# A nanobody interface with an AraC family regulator

How can a binder cover a surface where aromatic rings and prolines lie among charged side chains and exposed backbone? It has to fit the nonpolar patches while giving buried polar groups a substitute for water. The target that poses this problem is an AraC family transcriptional regulator from the Terrabacteria group, possibly one domain of it.

Target sequence: MPNLAIDDVDSHPWDVLSVGTQYPPDTVLPYHRHRRAQLLYGSTGVMLVETQDGSWTVPTHQAVLIPAEVDHLVRFLDVTTWSLYIEPASVPWWPETCTVITVTPLLRELLKTADSFEIAEDMTAYQHHVFALILLELQRASAVPFEVPLPRETRLRQVCIDYLDGPELGLSNRDWAGQLQMSERSLDRVFRAQTGMSPAAWRTRARMLVGLRLLRSETITQVSERLGYSSPAAFSTAFSREIGRAPSSFQ

Starting nanobody: QVQLVESGGGLVQPGGSLRLSCAASGFTFSKSPMNWVRQPPGKGLEWVSGIFSNGKGTVYADSVEGRFTIIRDNDKKMVYLQMTSLKTEDTAVYYCAKDVPYGSYGHTYRLGHEGQGTQVTVSS

The predicted pose of the binder on its target:
């Protein structure tokens, strides 16, 4: 996969551009936007994508579809990524919000093949057909619910971001209401209006997404202890309910 | 042509405060997220903070979180960095930027535009 920034090649006439980058651990790709739609896929580890509307967790064997012209930031927890940057006219079905998908074995091999496609004046017939099949596979890919909504109001959003960065165990609606100088009833109403979730339900889902990223490098027992669960079994039950798969699927 | 002009730097004591300003022109400012980056003496660029195009989302590097605040004014096409509790390690040239690509050459940030920056020096 070529190590090029999208800014360097965005105007190239190919409708699909393959761009690979290696990032050091804990690298942040600052807020930016670009004209092309983006598929972002990592071979190892976890990526965190943040937009105005939410946060997405992208572990190994998943990818994220990022819409064209949407402000986003990416945090890399492990370092080798591939991106396809796609002309919006070529993918009118692309989702309007970030969407995490499962990468099937076929799609994975297609992405690995496309990784070697250097941007050049002419696209070969082989390259064209590989890209076309990738787009067909993306269109039919299954979405996974590895996301939480984020409020747009700055202070409300900040307590959510802080929680995602390091969940404080036992944090309650009273604690958040106090920090935000609101009643608990007002917090619940405003939070639901902006996110569609109660604050408590949101925190439960956020903990499971944190668990999803921790499972990359920690045992189920360690993760359950860090997230304040009374047993690995209790953690596994909550995780499977929120994420849709057992924690062992991410080890 | 994109132009970003930084100002407000200076010499300040540890624990002090400064407010940096950036005047933007040559692009649709209200549709562009903005960032602050800095270059400490003898080092490469490091990212400091970012703000969504609508001003409603902010993010900070761990080293400055809780001490720095990024603000934008889309009507005036301005972005600001309010710095408090300054430390000697905050000494750097500060740049605002509409794009901050992470380059493949040695895993460093690079600027997507040309500006002079503003010097911040924190010393006793």
């Amino acid at each position: 996969m070529p190590n090029l920034a999208i800014d360097d090649v965005d105007s190239h006439p190919w409708d699909v551009l393959s761009v690979g980058t290696q990032y050091p651990p804990d690298t942040v790709l600052p807020y930016h936007r670009h004209r092309r739609a983006q598929l972002l896929y990592g071979s190892t580890g976890v990526m965190l994508v943040e937009t105005q509307d939410g946060s997405w967790t992208v572990p190994t064997h998943q990818a994220v579809l990022i819409p064209a012209e949407v402000d986003h930031l990416v945090r890399f927890l492990d370092v080798t990524t591939w991106s396809l940057y796609i002309e919006p006219a070529s993918v009118p079905w692309w989702p309007e919000t970030c969407t995490v998908i499962t990468v099937t074995p076929l799609l994975r091999e297609l992405l690995k093949t496309a990784d070697s496609f250097e941007i050049a004046e002419d696209m070969t017939a082989y390259q064209h057909h590989v890209f076309a099949l990738i787009l067909l596979e993306l269109q039919r890919a299954s979405a996974v619910p590895f996301e939480v909504p984020l409020p747009r109001e700055t202070r409300l959003r900040q307590v959510c971001i802080d929680y995602l960065d390091g969940p404080e165990l036992g944090l309650s609606n009273r604690d958040w209401a106090g920090q935000l100088q609101m009643s608990e009833r007002s917090l619940d109403r405003v939070f639901r209006a902006q996110t569609g979730m109660s604050p408590a339900a949101w925190r439960t889902r956020a903990r499971m997404l944190v668990g999803l990223r921790l499972l990359r490098s920690e045992t189920i027992t360690q993760v359950s202890e860090r997230l304040g669960y009374s047993s690995p079994a209790a953690f596994s039950t909550a995780f499977s309910r929120e994420i849709g798969r057992a924690p062992s699927s991410f080890q | 042509q994109v132009q970003l002009v930084e100002s407000g730097g200076g010499l300040v004591q540890p624990g002090g405060s400064l407010r940096l300003s950036c005047a933007a022109s040559g692009f649709t400012f209200s549709k562009s997220p903005m960032n602050w980056v800095r270059q400490p003496p003898g080092k490469g660029l490091e990212w400091v903070s970012g703000i969504f195009s609508n001003g409603k989302g902010t993010v900070y590097a761990d080293s400055v979180e809780g001490r720095f605040t990024i603000i934008r004014d889309n009507d005036k096409k301005m972005v600001y960095l309010q710095m408090t509790s300054l430390k000697t390690e905050d000494t750097a040239v500060y740049y605002c930027a509409k794009d901050v690509p992470y380059g493949s050459y040695g895993h460093t940030y690079r600027l997507g535009h040309e500006g002079q920056g503003t010097q911040v020096t924190v010393s006793s």

All structures here are computed, and each reported effect reflects a model's assessment of the interface rather than a measurement. Numbering runs sequentially along each chain and follows no antibody scheme. Each round mutates the parent sequence, meaning the best binder so far, in or near its binding loops, CDR1 to CDR3.

## In and around CDR1 and CDR2

Q: Round 1 makes N35→F, just after CDR1. What happens?

A: The mutation is predicted to destabilize the complex greatly. Binder N35 hydrogen-bonds to the backbone of target Y31, which a phenylalanine side chain cannot do. The variant has no reliable pose, so the lost bond and added bulk are only likely causes.

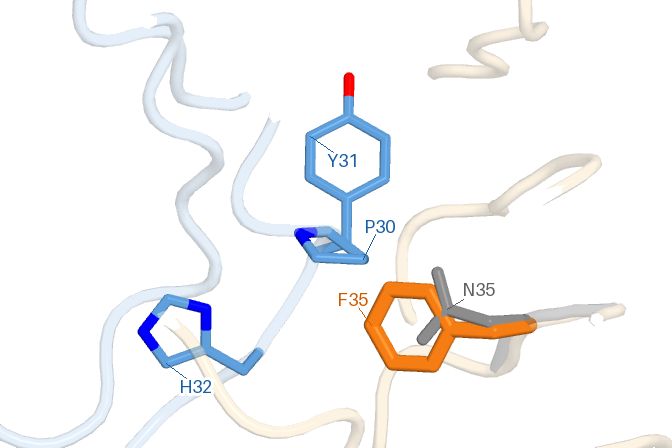
N35→F is overlaid on the parent pose near target P30, Y31 and H32, with the old side chain gray, the new one orange and the target blue. Here and below, any dashes link polar atoms that lie close in one sampled model; the discussion ignores those that don't recur across predictions.

Q: How does P33→K + F52→H + R110→Y, spanning all three loops, fare in round 2?

A: Strong destabilization is predicted, and the binder cannot be placed with confidence. In the parent, P33 rests against target Y31, H32, R33 and D71, and F52 against Y31, T51, Q52, D71 and R157. Binder R110 only grazes target A5 and D8. Polar replacements may spoil the packing, but no single mutation can be blamed.

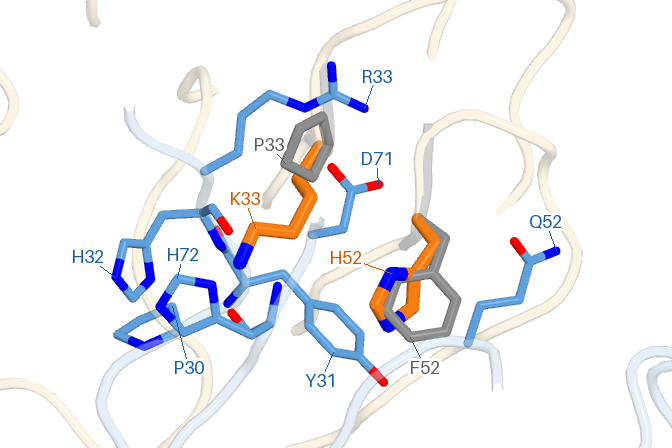
P33→K and F52→H are overlaid on the parent pose near target Y31, R33, Q52 and D71.

Q: Round 3 tries I51→L at the start of CDR2. What is the effect?

A: It is predicted to destabilize the complex. Binder I51 hardly reaches target Y31 and the variant's pose is uncertain, so the contacts do not explain the result.

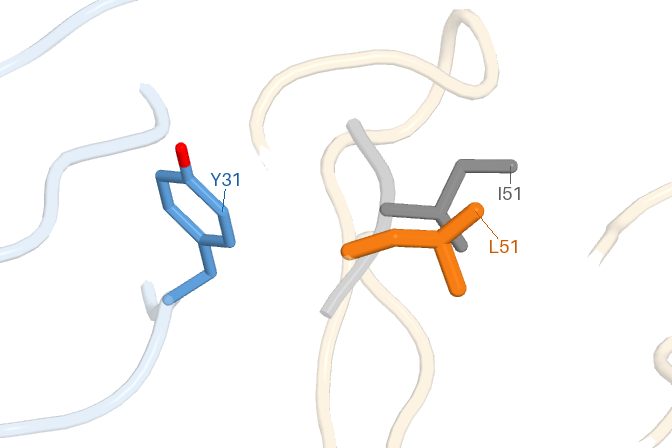
I51→L is shown beside target Y31.

Q: What does K56→G, further along CDR2, do in round 4?

A: This mutation is predicted to stabilize the complex and enters the parent sequence. The lysine skims target Q52, R152, T154 and R157, and glycine stays in marginal contact with all but T154. Removing a positive charge near the target's arginines plausibly relieves repulsion at little cost in packing.

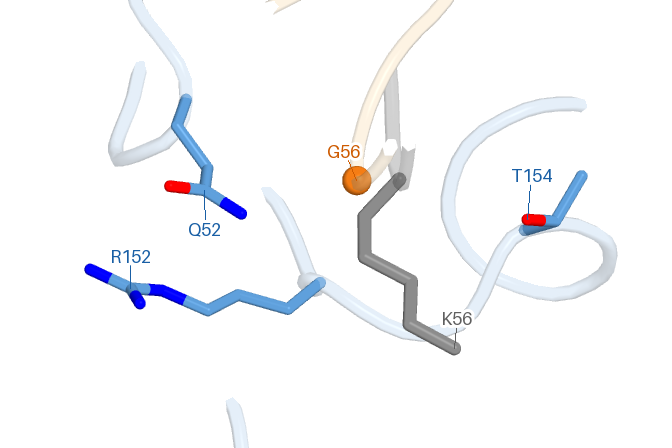
K56→G is shown with target Q52, R152 and T154.

Q: Round 5 combines P33→Y + F52→Q + S53→K. What follows?

A: A large loss of stability is predicted, with no dependable pose. Besides replacing the packing residues P33 and F52, the set removes binder S53's hydroxyl, which hydrogen-bonds to target R33 and D71. Crowding or lost bonds could each contribute.

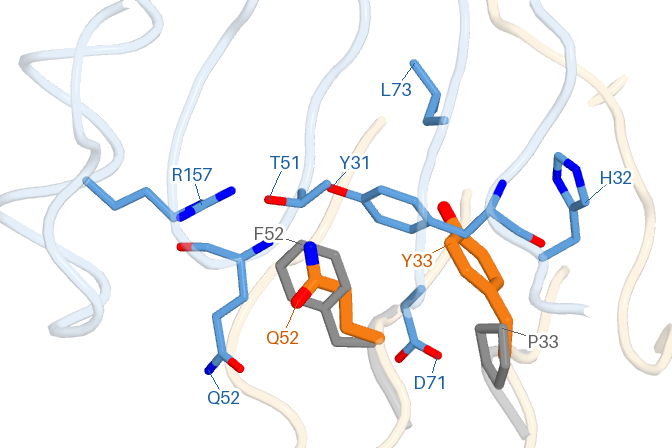
P33→Y and F52→Q are overlaid on the parent pose near target Y31, H32, Q52 and D71.

## The loops on either side of target P30 and Y31

Q: Round 6 places V100→Y in CDR3. How does the complex respond?

A: It is predicted to be much less stable. Binder V100 lies against target P30, and the tyrosine variant has no trustworthy placement. A space that suits valine may be too tight for a phenol ring.

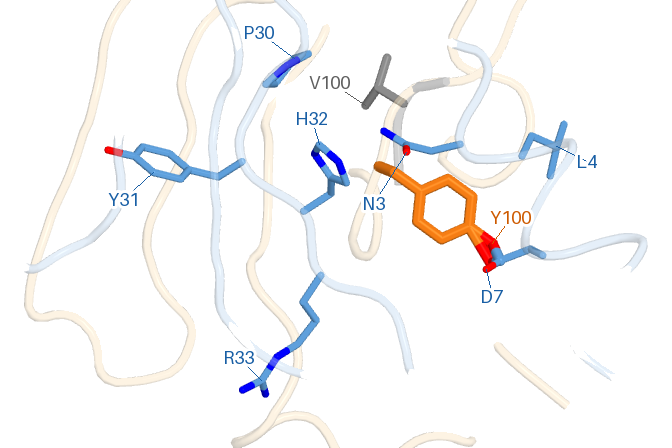
V100→Y is shown among target N3, D7, P30 and Y31.

Q: What comes of F52→I in round 7?

A: Isoleucine is predicted to stabilize the complex greatly and is carried forward. It keeps the packing against target Y31, Q52 and D71 while giving up T51 and R157. A compact branched side chain apparently fits better than the ring, despite its shorter reach.

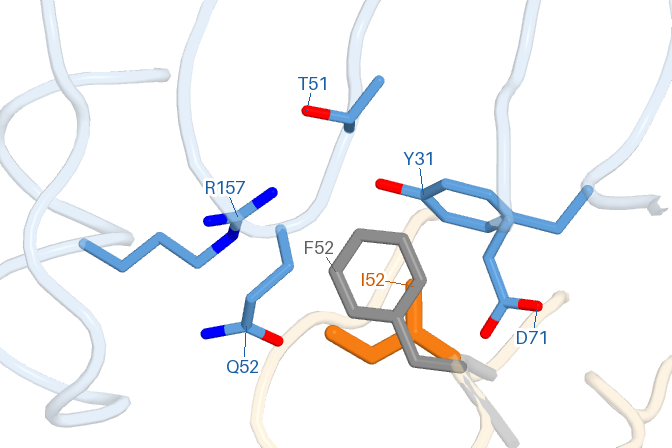
F52→I is shown with target Y31, T51, Q52, D71 and R157.

Q: Round 8 introduces N54→H + Y102→W + Y109→W across CDR2 and CDR3. What results?

A: Together they are predicted to destabilize the complex severely. Binder position 54 loses its hydrogen bond to target Q52. W102 retains target Y23 but lets go of P24 and T27, while W109 retains target P30 but loses the hydrogen bond to the V28 backbone. Any of these losses could matter.

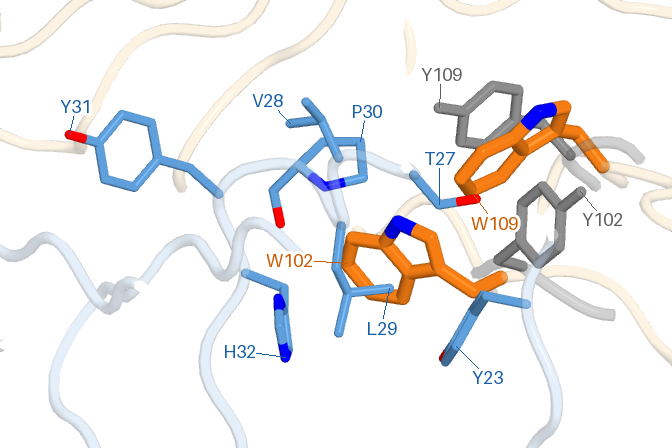
Y102→W and Y109→W are shown with target Y23, T27, V28 and P30.

Q: How does G57→T in CDR2 fare in round 9?

A: Stabilization is predicted, and T57 joins the parent sequence. Threonine packs against target Y31 and R157, which glycine only brushes, so it probably fills unused space. Elsewhere, binder P33 gains packing with target R33 and binder Y105 with target P2, although binder S53 loses its hydrogen bond to R33.

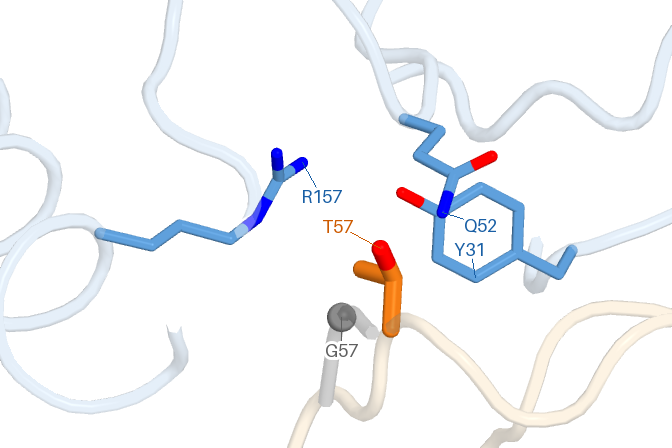
G57→T is shown with target Y31, Q52 and R157.

Q: Round 10 makes I52→Y. What is the outcome?

A: Tyrosine is predicted to destabilize the complex sharply. Isoleucine's fit against target Y31, Q52 and D71 gives way to an uncertain pose. Together with round 7, this suggests that aromatic bulk is a poor match here.

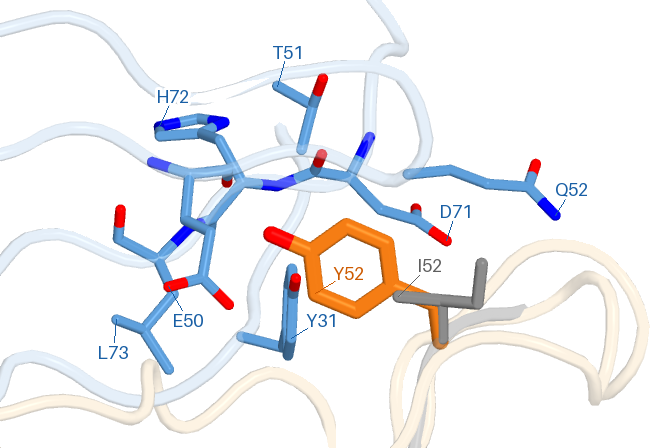
I52→Y is overlaid on the parent pose near target Y31, Q52, D71 and L73.

## CDR3 and the target's N-terminal segment

Q: What does Y105→R do in round 11?

A: Predicted stability is about the same, so the parent stays. Arginine finds no steady partner, the packing against target P2 disappears, and binder S104 loses its bond to the backbone of target N3. These contacts seem to contribute little.

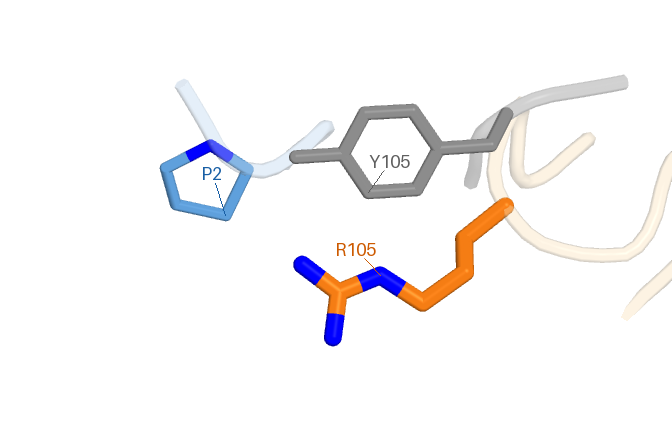
Y105→R is shown beside target P2.

Q: And R110→W in round 12?

A: It is predicted to destabilize the complex greatly. In the current parent, R110 forms a salt bridge with target D8, whereas tryptophan makes no lasting contact. The pose shifts, and binder Y102 leaves target Y23, P24 and T27 for L29. The charge pair may therefore help hold CDR3 in position.

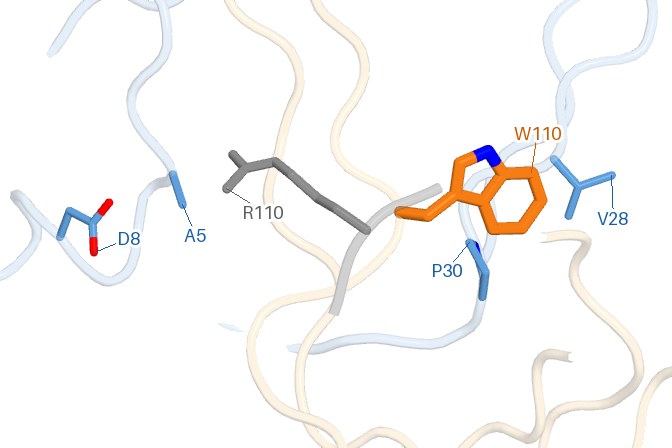
R110→W is shown with target A5, D8, V28 and P30.

## The center and rim of the interface

Q: Round 13 tests P33→L + N35→S + G56→I. How does it compare?

A: The complex is predicted to be far less stable, and its geometry is unresolved. Leucine lacks the rigid ring that binder P33 sets against target Y31 through R33, and serine may be too short to reach the Y31 backbone. Isoleucine adds bulk near target Q52 and R152. These effects cannot be separated.

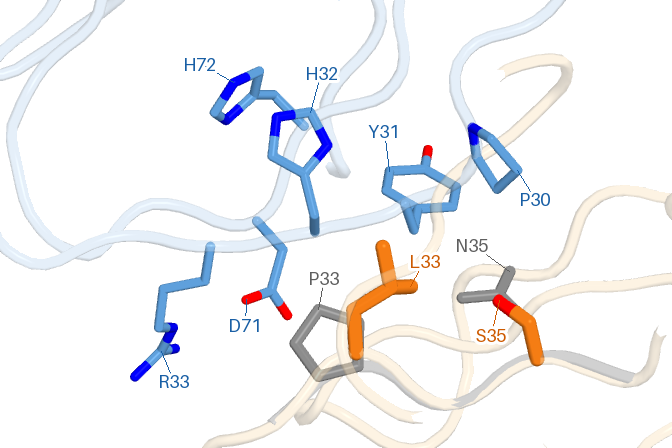
P33→L and N35→S are overlaid on the parent pose near target Y31, H32, R33 and D71.

Q: What follows from H107→G in CDR3 in round 14?

A: Predicted stability is essentially unchanged, and the parent is retained. Histidine has no persistent contact in this parent and glycine merely grazes target P24, so there seems little to lose or gain.

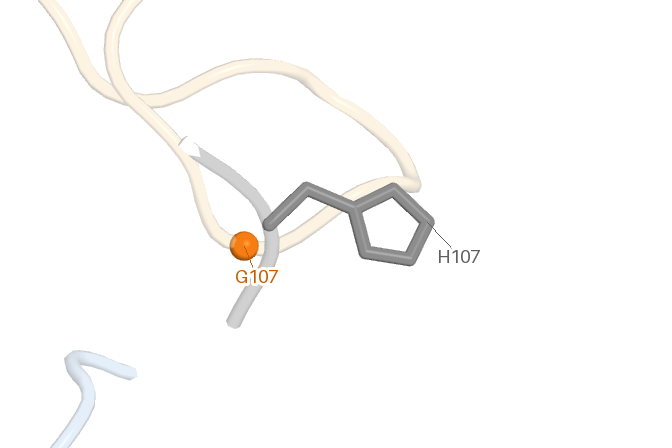
H107→G is shown with no target residue near enough to draw.

Q: Round 15 tries G56→T. What happens?

A: The predicted effect is neutral, so G56 remains. Threonine adds a hydrogen bond to target Q52, perhaps offset by the cost of shedding water. Its parity with glycine fits the idea that lysine's charge is the liability here.

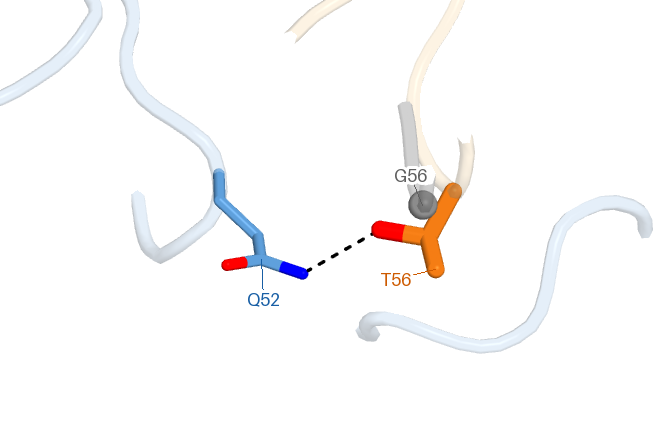
G56→T is shown beside target Q52.

Q: How does I52→V fare in round 16?

A: The complex is predicted to be about as stable as before, and I52 stays. Valine still packs against target Y31 and D71 but no longer against Q52. A compact aliphatic group seems to be enough.

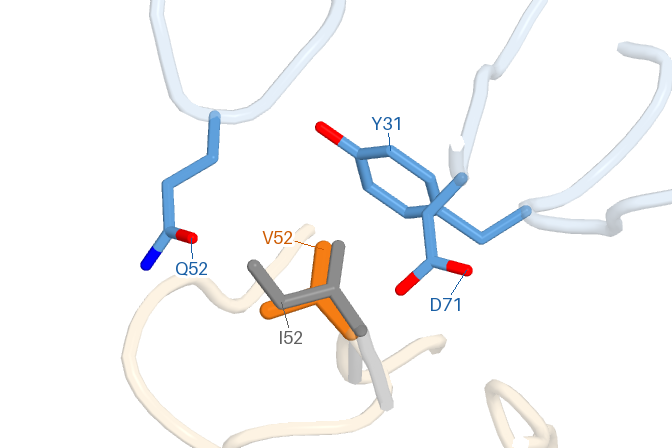
I52→V is shown with target Y31, Q52 and D71.

Q: Round 17 combines G103→D + Y105→G + H107→G in CDR3. What is the effect?

A: The set is predicted to stabilize the complex and is carried forward. None of the new residues contacts the target steadily. Binder position 103 loses its backbone hydrogen bond to target N3, and position 105 leaves target P2. Binder S104 still bonds to N3, though no longer to its backbone. The contacts do not explain the gain, which might reflect loop shape or charge. H107→G alone is neutral, and the other mutations are not isolated.

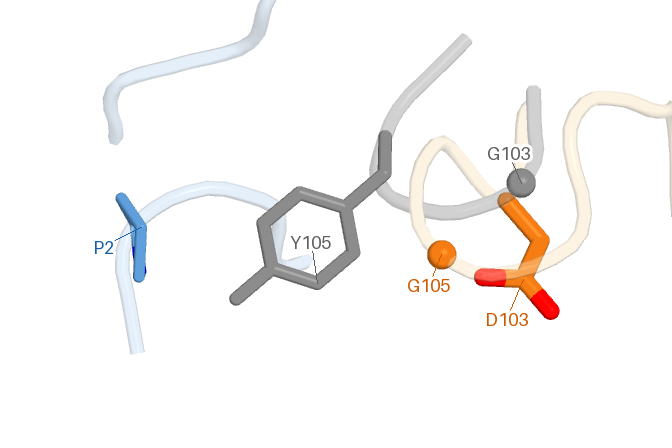
G103→D and Y105→G are shown with target P2.

## What this target wants from a binder

The best design comes from round 17 and carries F52→I + K56→G + G57→T + G103→D + Y105→G + H107→G. Its modelled interface is confident, and the complex is predicted to be far more stable than the starting one.

Final nanobody: QVQLVESGGGLVQPGGSLRLSCAASGFTFSKSPMNWVRQPPGKGLEWVSGIISNGGTTVYADSVEGRFTIIRDNDKKMVYLQMTSLKTEDTAVYYCAKDVPYDSGGGTYRLGHEGQGTQVTVSS

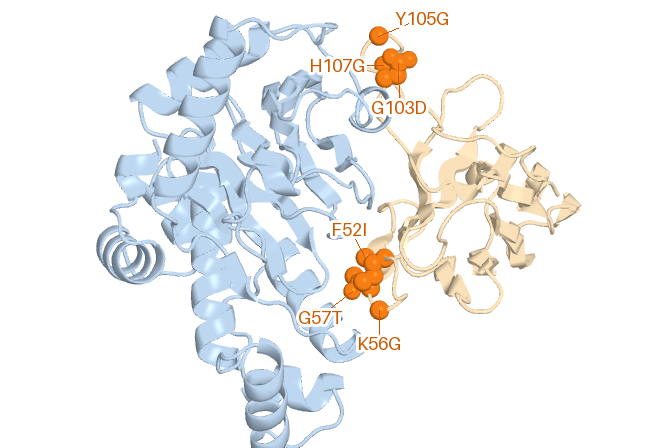
The final complex shows the target in pale blue, the binder in pale orange and the side chains that differ from the start as orange spheres.

The predictions favor a close fit around target Y31 and D71. On the binder, this means a compact aliphatic residue such as isoleucine or valine at 52, threonine at 57, and a small uncharged residue at 56, near the target's arginines. They also favor keeping N35 for its bond to the target backbone. Binder P33, S53 and N54 supply further packing and hydrogen bonds, though they are only mutated in combinations.

In CDR3, the predictions favor valine at 100 against target P30 and arginine at 110 opposite target D8. Binder Y102 and Y109, also tested only jointly, pack along the target from Y23 to P30, while positions 105 and 107 tolerate change. The mutations to avoid are aromatic residues at binder positions 35, 52, 100 and 110, and leucine at 51.